The target is the putative Rpb8-PA from Monocercomonoides exilis.

Target sequence: MSTRAIISDIFLVTAVDSEGKRFKSVSRIEAKSDSFDFRLRLDYNCDIYNLPLGQSFSLAISPITDETLIPSYDYVMSGTVFKEEFEKPDKLVLYASFGGLLMELVGLAPHLEKIVQDDEIYLLIKKI

Starting minibinder sequence: MKKIKEGDIIILRSYGYELIAEVKELKDSVEVLFKNSPSELEPTLTKKQFKILLKSFEDYEFIR

Structure prediction before any mutation:
Amino acid sequence: MSTRAIISDIFLVTAVDSEGKRFKSVSRIEAKSDSFDFRLRLDYNCDIYNLPLGQSFSLAISPITDETLIPSYDYVMSGTVFKEEFEKPDKLVLYASFGGLLMELVGLAPHLEKIVQDDEIYLLIKKI
Amino acid sequence: MKKIKEGDIIILRSYGYELIAEVKELKDSVEVLFKNSPSELEPTLTKKQFKILLKSFEDYEFIR
Repeated sequence: MSTRAIISDIFLVTAVDSEGKRFKSVSRIEAKSDSFDFRLRLDYNCDIYNLPLGQSFSLAISPITDETLIPSYDYVMSGTVFKEEFEKPDKLVLYASFGGLLMELVGLAPHLEKIVQDDEIYLLIKKI
Repeated sequence: MKKIKEGDIIILRSYGYELIAEVKELKDSVEVLFKNSPSELEPTLTKKQFKILLKSFEDYEFIR
């Protein structure tokens, strides 16, 4: 049986802590993706991982029921989608919380529509 | 979960940090201002969405 991420793309960090850094252990990045034109704002635990400006990384989102991708990634968080809304008829904005580390992910509706409010997901990152 | 009231202050705890949320109750929704959040990722939420968000933290505490 083939196991696949709901989304998978390569992202480039375009900003780090652009609005300041309020917590030593948390950084916020902004990133844009290569293939599917996702835009990401993401909080992560910078005590155990580092995503500096200009870093390229692979990002995948998978259902919480699918742990098969985890061994292939460097940094993994589990969390819950708490809001999904249309920005425009063809653009969705998805909001998730990974134990309080927040994510905003913007993309075309066909790419994000399978992920809905109250879904539990993994966010998986590895540096390229 | 406690019933949300206008003006509630909630301390939201996660590994390595705390957020402070001030709640403004709207008719069918909640406006949450995270006073010490690093960003503008705090949209207006339905009460259901807010409950989902609260449950994602390790702990939360109402200050009344």

All structures and binding effects described here were predicted by a model, and none is an experimental finding.

## Variant 1

Adding Tyr17Phe, Lys35Ile and Leu41Met to the binder was predicted to make little difference to binding. Neither the starting design nor this more hydrophobic variant could be placed reliably on the target, so the starting design remained the parent sequence.

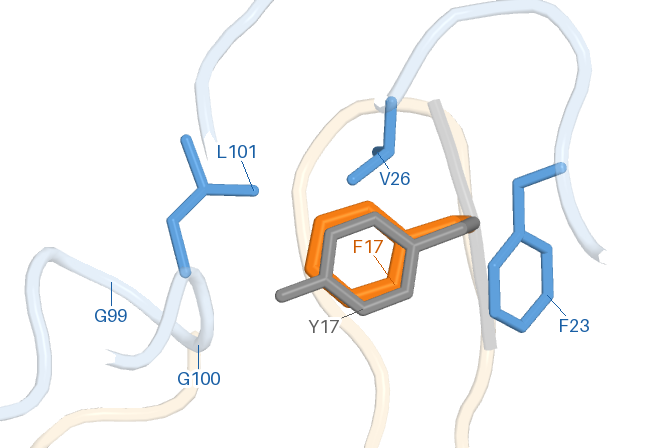
Binder Tyr17Phe, with the old side chain in gray, the new in orange and target residues, including Phe23, Val26 and Leu101, in blue. Here and below, any dashes link polar atoms that lie close in one sampled model; the text follows the consensus of the predictions, so the two can differ.

## Variant 2

The Gly16Gln, Leu19His and Phe57Tyr substitutions were together neutral for predicted affinity. Making these loop and strand positions more polar still left the binder without a defined binding mode.

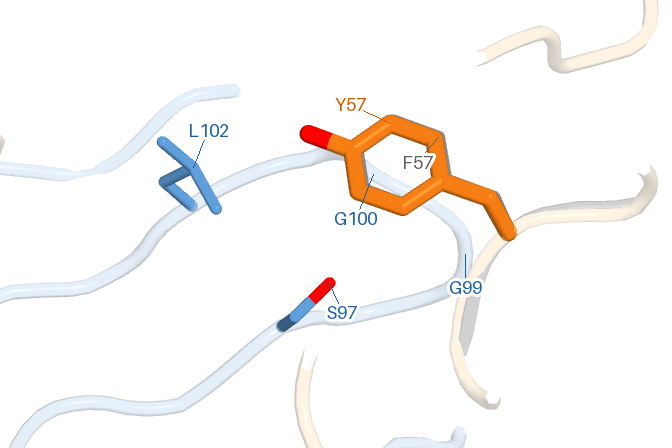
Binder Phe57Tyr with target Ser97, Gly99, Gly100 and Leu102.

## Variant 3

When Tyr17Phe, Leu53Arg and Phe57Ile were introduced into the parent sequence, predicted binding weakened. Leu53Arg put a charge at a hydrophobic helix position, but with no trustworthy complex, the loss could not be traced to any contact.

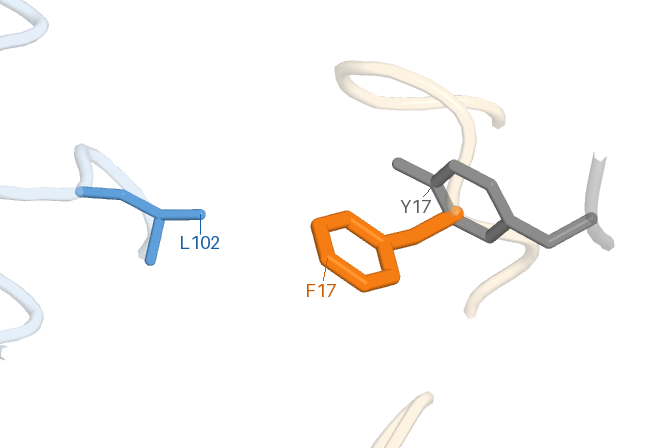
Binder Tyr17Phe with target Leu102, the old binder laid onto the new pose.

## Variant 4

Adding Tyr17His, Ser39Arg and Leu53Phe was expected to leave binding about the same. The placement remained uncertain, so there were no dependable contacts to compare.

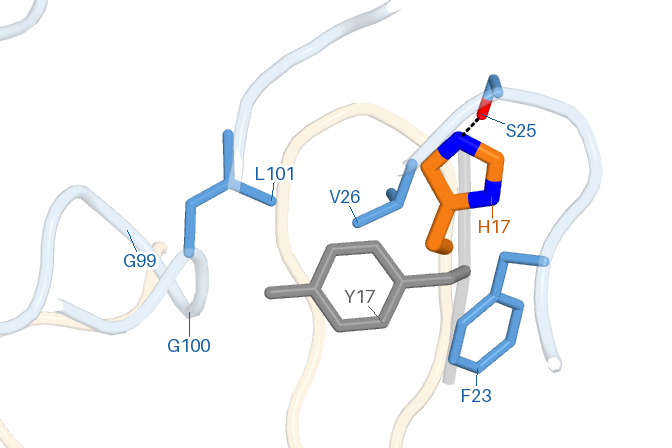
Binder Tyr17His with target Phe23, Ser25, Val26 and Leu101.

## Variant 5

Asn36Ile, in a loop, and Gln49His, in the helix, together reduced predicted affinity. Both removed an amide side chain, but without a settled interface the reason for the drop was unclear.

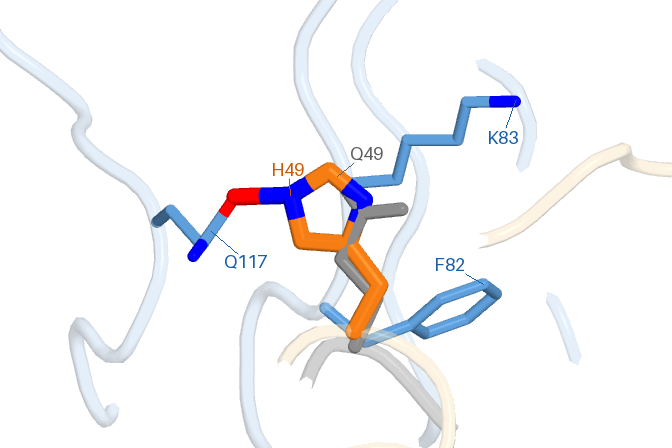
Binder Gln49His with target Phe82, Lys83 and Gln117.

## Variant 6

When Leu19Tyr, Asn36Glu and Leu41Met were introduced, predicted binding improved, and a credible complex appeared for the first time. Binder Met41, on a strand, lay against target Arg28, Arg41, Leu102, Met103 and Glu104, a mixed surface that a flexible, nonpolar side chain might suit. Binder Tyr19 only grazed target Asp43, Gly100 and Leu102, and Glu36 brushed target Arg22 and Phe23.

Leu41Met had brought no gain in the company it kept in variant 1, so it could not simply be given the credit. All three substitutions entered the parent sequence.

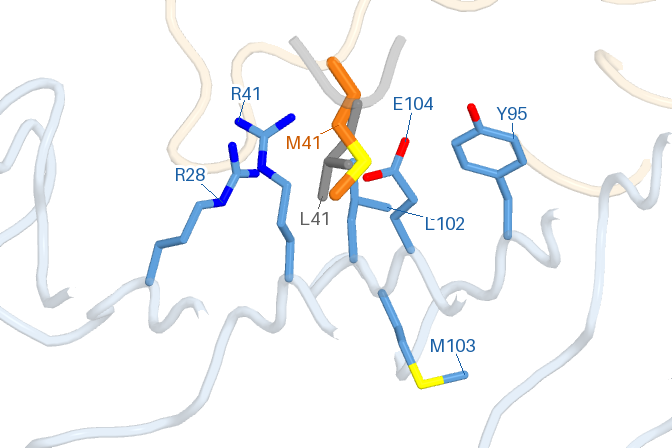
Binder Leu41Met with target Arg28, Arg41, Tyr95, Leu102, Met103 and Glu104.

## Variant 7

Adding Lys35Glu, Ser39Asp and Leu53Phe was predicted to weaken binding. In the parent sequence, Lys35 had no persistent target contact, Ser39 hydrogen-bonded to target Arg28, and Leu53 rested on target Phe82. An aspartate near an arginine and a phenylalanine near another ring might look attractive, yet the variant lost its defined placement altogether.

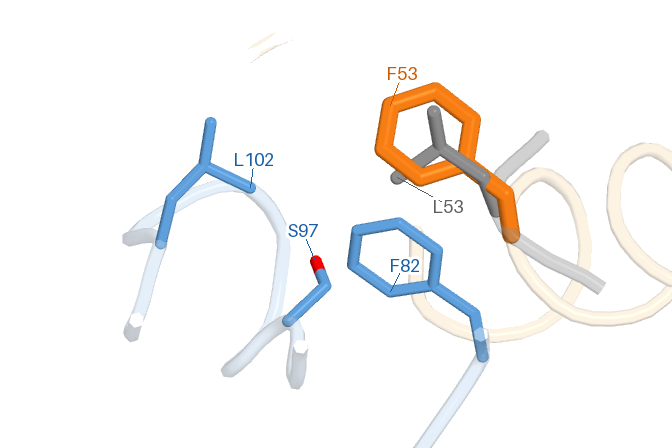
Binder Leu53Phe with target Phe82, Ser97 and Leu102.

## Variant 8

The Ser14Asp substitution reduced predicted affinity. Ser14, on the binder's first strand, had hydrogen-bonded to the backbone of target Gly99, whereas the variant could not be docked convincingly. A small, neutral hydroxyl probably suited this close approach better than a carboxylate, which is costly to remove from water.

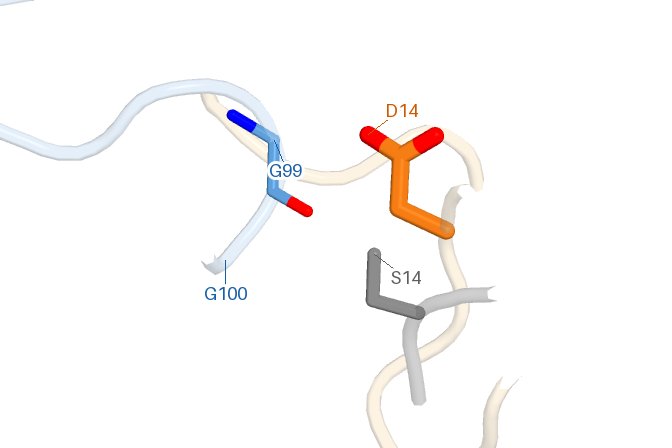
Binder Ser14Asp with target Gly99 and Gly100.

## Variant 9

When Ser39Gln and Thr44Tyr were introduced, predicted binding was essentially unchanged. Gln39 traded the serine's hydrogen bond to target Arg28 for packing against target Arg28 and Asp43, while binder Tyr17 and Met41 lost some packing. Binder position 44 kept its hydrogen bond to target Lys83, presumably because it was made through the main chain. Neither substitution was kept.

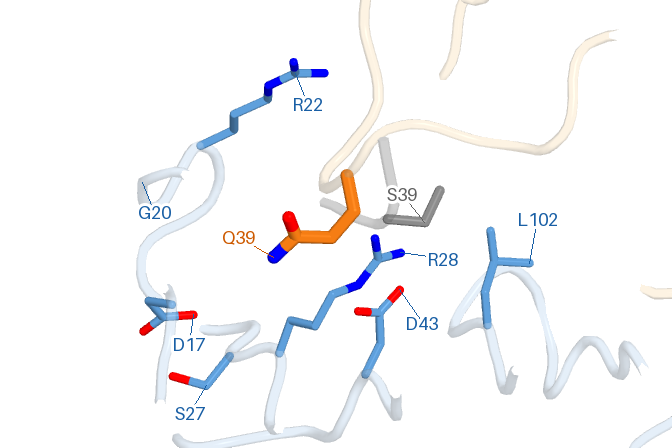
Binder Ser39Gln with target Arg22, Arg28, Asp43 and Leu102.

## Variant 10

Adding Ser39His and Leu45Asn was predicted to make binding much weaker. The serine's bond to target Arg28 was given up, as was the packing of binder Leu45 against target Phe82 and Lys83, and no reliable complex remained. Asparagine would be a poor replacement for a strand leucine covering an aromatic ring, although the histidine may also have contributed.

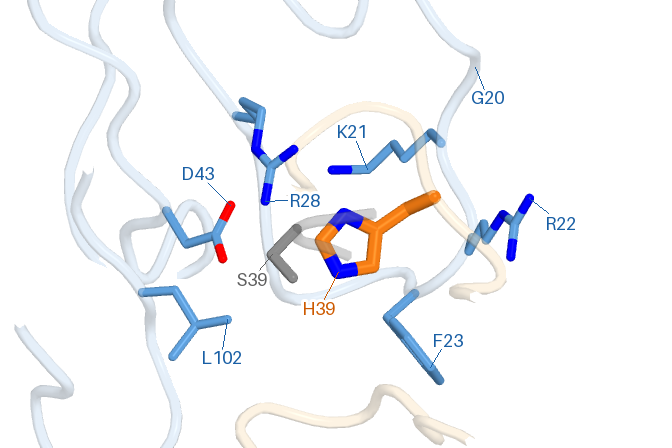
Binder Ser39His, laid onto the earlier design's pose, with target Arg22, Phe23, Arg28 and Asp43.

## Variant 11

The Ser39Asp, Glu40Tyr and Leu45Glu substitutions sharply reduced predicted affinity. Replacing binder Glu40 removed a like charge beside target Glu19, but any benefit was hidden as the binding mode again became undefined. Both large losses had involved a polar replacement for Leu45, suggesting that target Phe82 needed a hydrophobic partner there, though both variants also altered Ser39.

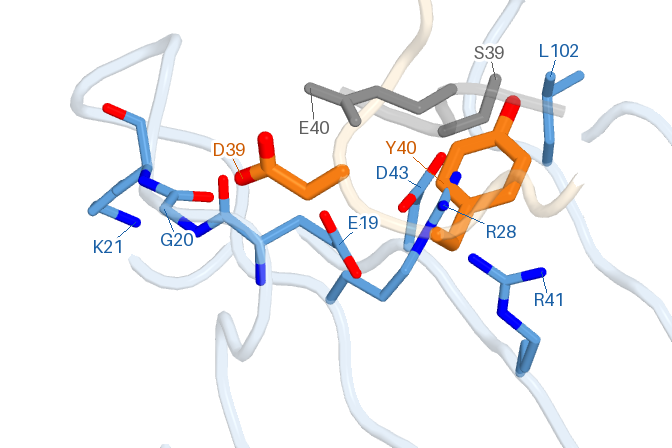
Binder Glu40Tyr and Ser39Asp, laid onto the earlier design's pose, with target Glu19, Arg28, Arg41 and Asp43.

## Variant 12

When Tyr17Phe, Pro43Leu and Ser56Thr were introduced, predicted binding improved. Binder Phe17 gave up the tyrosine's hydrogen bonds to the backbone of target Gly100 and Leu101, but still packed against those residues and target Phe23 and Val26. Where binder Pro43 had touched target Lys83, Leu43 lay against target Phe82 and Tyr95, plausibly a better match for both the strand and the aromatic surface. Thr56 kept the hydrogen bond to target Ser97 and added packing.

Elsewhere, binder Tyr19 gained a hydrogen bond to target Asp43, the Gly16 backbone bonded to target Ser25, and binder Glu40 no longer crowded target Glu19. The three substitutions were carried forward, their individual shares unresolved.

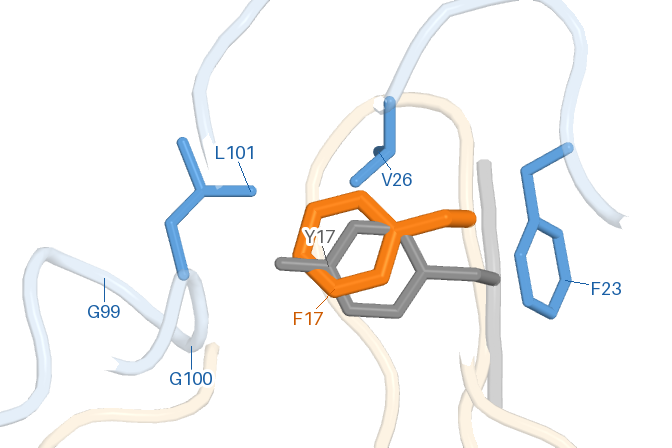
Binder Tyr17Phe with target Phe23, Val26, Gly100 and Leu101.

## Variant 13

Adding Glu6Lys, Tyr19Leu and Ser37Ala was expected to weaken binding. Binder position 6 stayed clear of the target. Leu19 could not reproduce the tyrosine's hydrogen bond to target Asp43, lost its packing on target Leu102 and only skimmed target Phe23. Ala37 lacked the serine's backbone bond to target Arg22. Losing the tyrosine's reach and hydroxyl was a plausible cause, but was not tested alone.

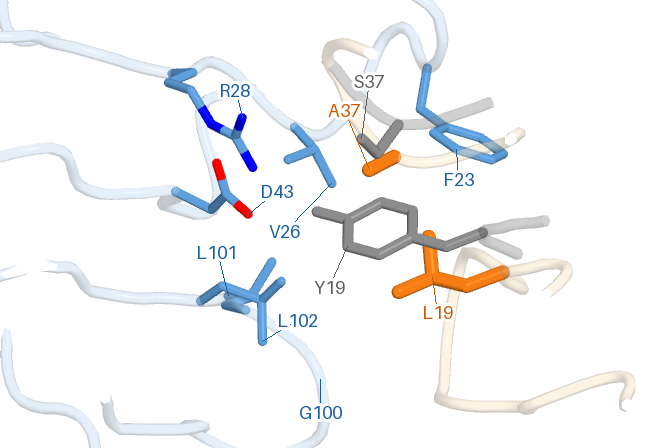
Binder Tyr19Leu and Ser37Ala with target Phe23, Arg28, Asp43 and Leu102.

## Variant 14

The Glu25Gln, Ser37Ala and Glu40Pro substitutions lowered predicted affinity. Binder position 25 was away from the interface, and Ala37 again lost the backbone bond to target Arg22. Pro40 packed against target Arg41 but lost the glutamate's backbone bond to target Glu19. Proline has no amide hydrogen and restricts the chain, so it may have disturbed this loop; nearby Pro38 also came away from target Phe23 and Arg28.

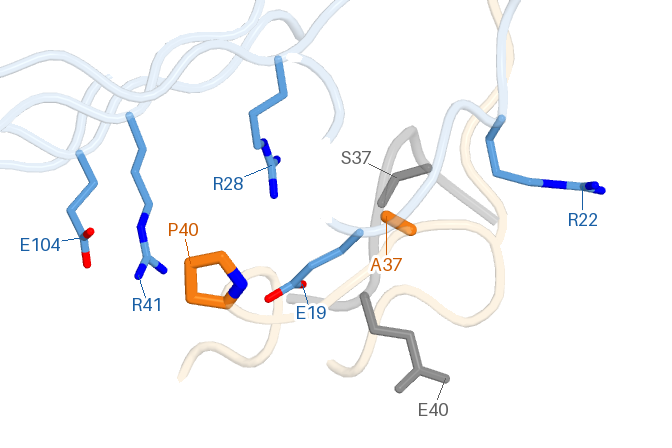
Binder Glu40Pro and Ser37Ala with target Glu19, Arg22, Arg28 and Arg41, the old binder laid onto the new pose.

## Variant 15

When Ile52Thr was introduced, predicted binding hardly changed. The helix isoleucine had packed against target Thr80, Phe82, Gln117 and Asp118, while threonine retained only the contact with Phe82. The others apparently contributed little, but the parent sequence kept Ile52.

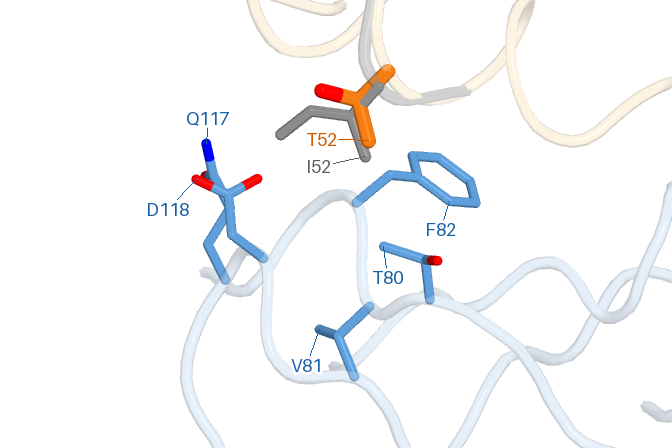
Binder Ile52Thr with target Thr80, Phe82, Gln117 and Asp118.

## Variant 16

Adding Leu53Val was predicted to weaken binding. Valine still touched target Phe82, but binder Phe34 lost its packing on target Leu102, Pro38 shifted from target Phe23 to Asp43, and Glu40 lost its backbone bond to target Glu19. Being shorter and less favorable in a helix, valine may have changed how the whole binder sat.

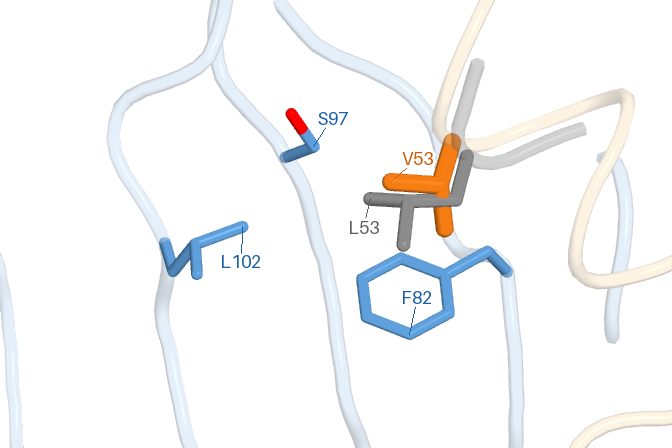
Binder Leu53Val with target Phe82, Ser97 and Leu102.

## Variant 17

The Ser14Gly, Ser37Phe and Met41Gln substitutions reduced predicted affinity. Gly14 had no hydroxyl to offer the backbone of target Gly99, and Phe37 packed on target Arg22 in place of a backbone hydrogen bond. Binder Gln41 bonded to target Arg28, which the methionine had only brushed, but Ser39 lost its side-chain bond to that arginine. The new contacts apparently did not make up for the old.

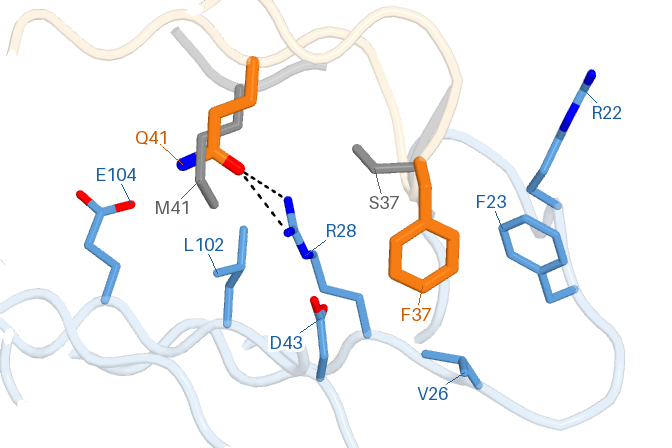
Binder Ser37Phe and Met41Gln with target Arg22, Phe23, Arg28 and Leu102.

## Variant 18

When Ser39Gly and Gln49Gly were introduced, predicted binding improved. Gly39 kept only the backbone hydrogen bond to target Arg28, showing that the serine hydroxyl was dispensable here. Gly49 gave up the glutamine's packing on target Phe82, Lys83 and Gln117, along with its hydrogen bond to Gln117.

Instead, binder Thr46 bonded to target Gln117, and Lys48 formed a salt bridge with target Asp118. Removing bulk may have let these neighbors settle into better positions. Both glycines joined the parent sequence.

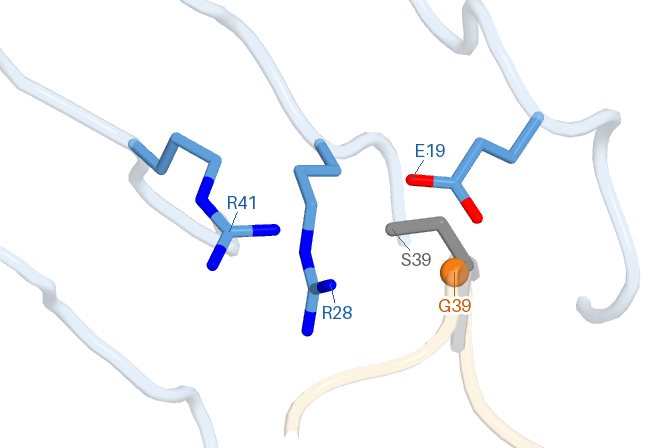
Binder Ser39Gly with target Glu19, Arg28 and Arg41.

## Variant 19

Adding Ser37Ala was predicted to make binding tighter. By now Ser37 only grazed target Arg22 and Arg28, whereas alanine nestled against the target loop at Gly20, Lys21 and Arg22. Binder Lys48 also gained packing on target Gln117.

The same substitution had appeared in two variants predicted to bind more weakly, but there it came with other changes, and the serine still had a backbone bond to lose. Here it was tested alone, and it was kept.

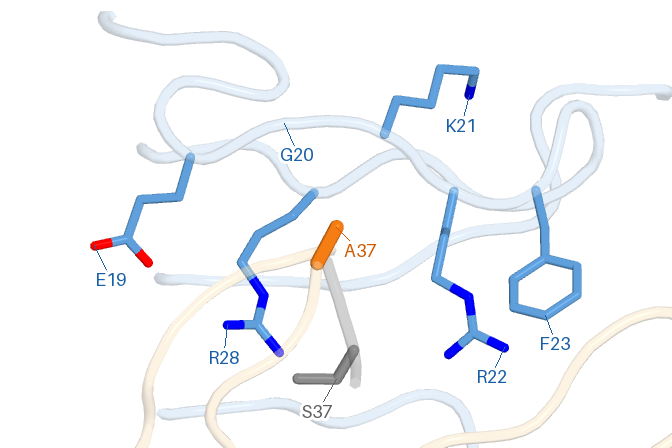
Binder Ser37Ala with target Gly20, Lys21, Arg22 and Phe23.

## What the target wants

Variant 19 was the best design overall, with a confidently modelled interface and far better predicted binding than the start. It carried Tyr17Phe, Leu19Tyr, Asn36Glu, Ser37Ala, Ser39Gly, Leu41Met, Pro43Leu, Gln49Gly and Ser56Thr.

Final sequence: MKKIKEGDIIILRSYGFEYIAEVKELKDSVEVLFKEAPGEMELTLTKKGFKILLKTFEDYEFIR

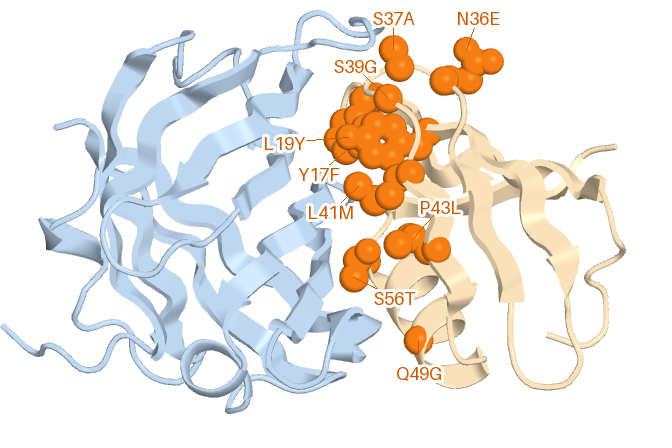
The final complex, with the target in pale blue, the binder in pale orange and side chains that differ from the start as orange spheres.

The predictions favored hydrophobic cover for two regions. Target Phe82 and Tyr95 were met by binder Met41, Leu43, Leu45, Ile52 and Leu53, of which position 52 tolerated threonine. Target Phe23, Val26 and Gly100 to Leu102 were met by the aromatic rings of binder Phe17, Tyr19, Phe34 and Phe57.

Around these regions, the favored design placed hydroxyls from binder Ser14, Tyr19 and Thr56 on the target's Gly99 backbone, Asp43 and Ser97, respectively, and from Thr46 on target Gln117. Binder Glu18 and Lys48 formed salt bridges with target Arg22 and Asp118, while binder positions 16, 40 and 44 hydrogen-bonded through the main chain. Small residues were favored at binder positions 37, 39 and 49, although only Ala37 was tested alone.

The predictions argued most directly against aspartate at binder position 14 and valine at 53. On the evidence of combined substitutions, they also disfavored polar residues at 45, aspartate or histidine at 39, proline at 40 and giving up the tyrosine at 19.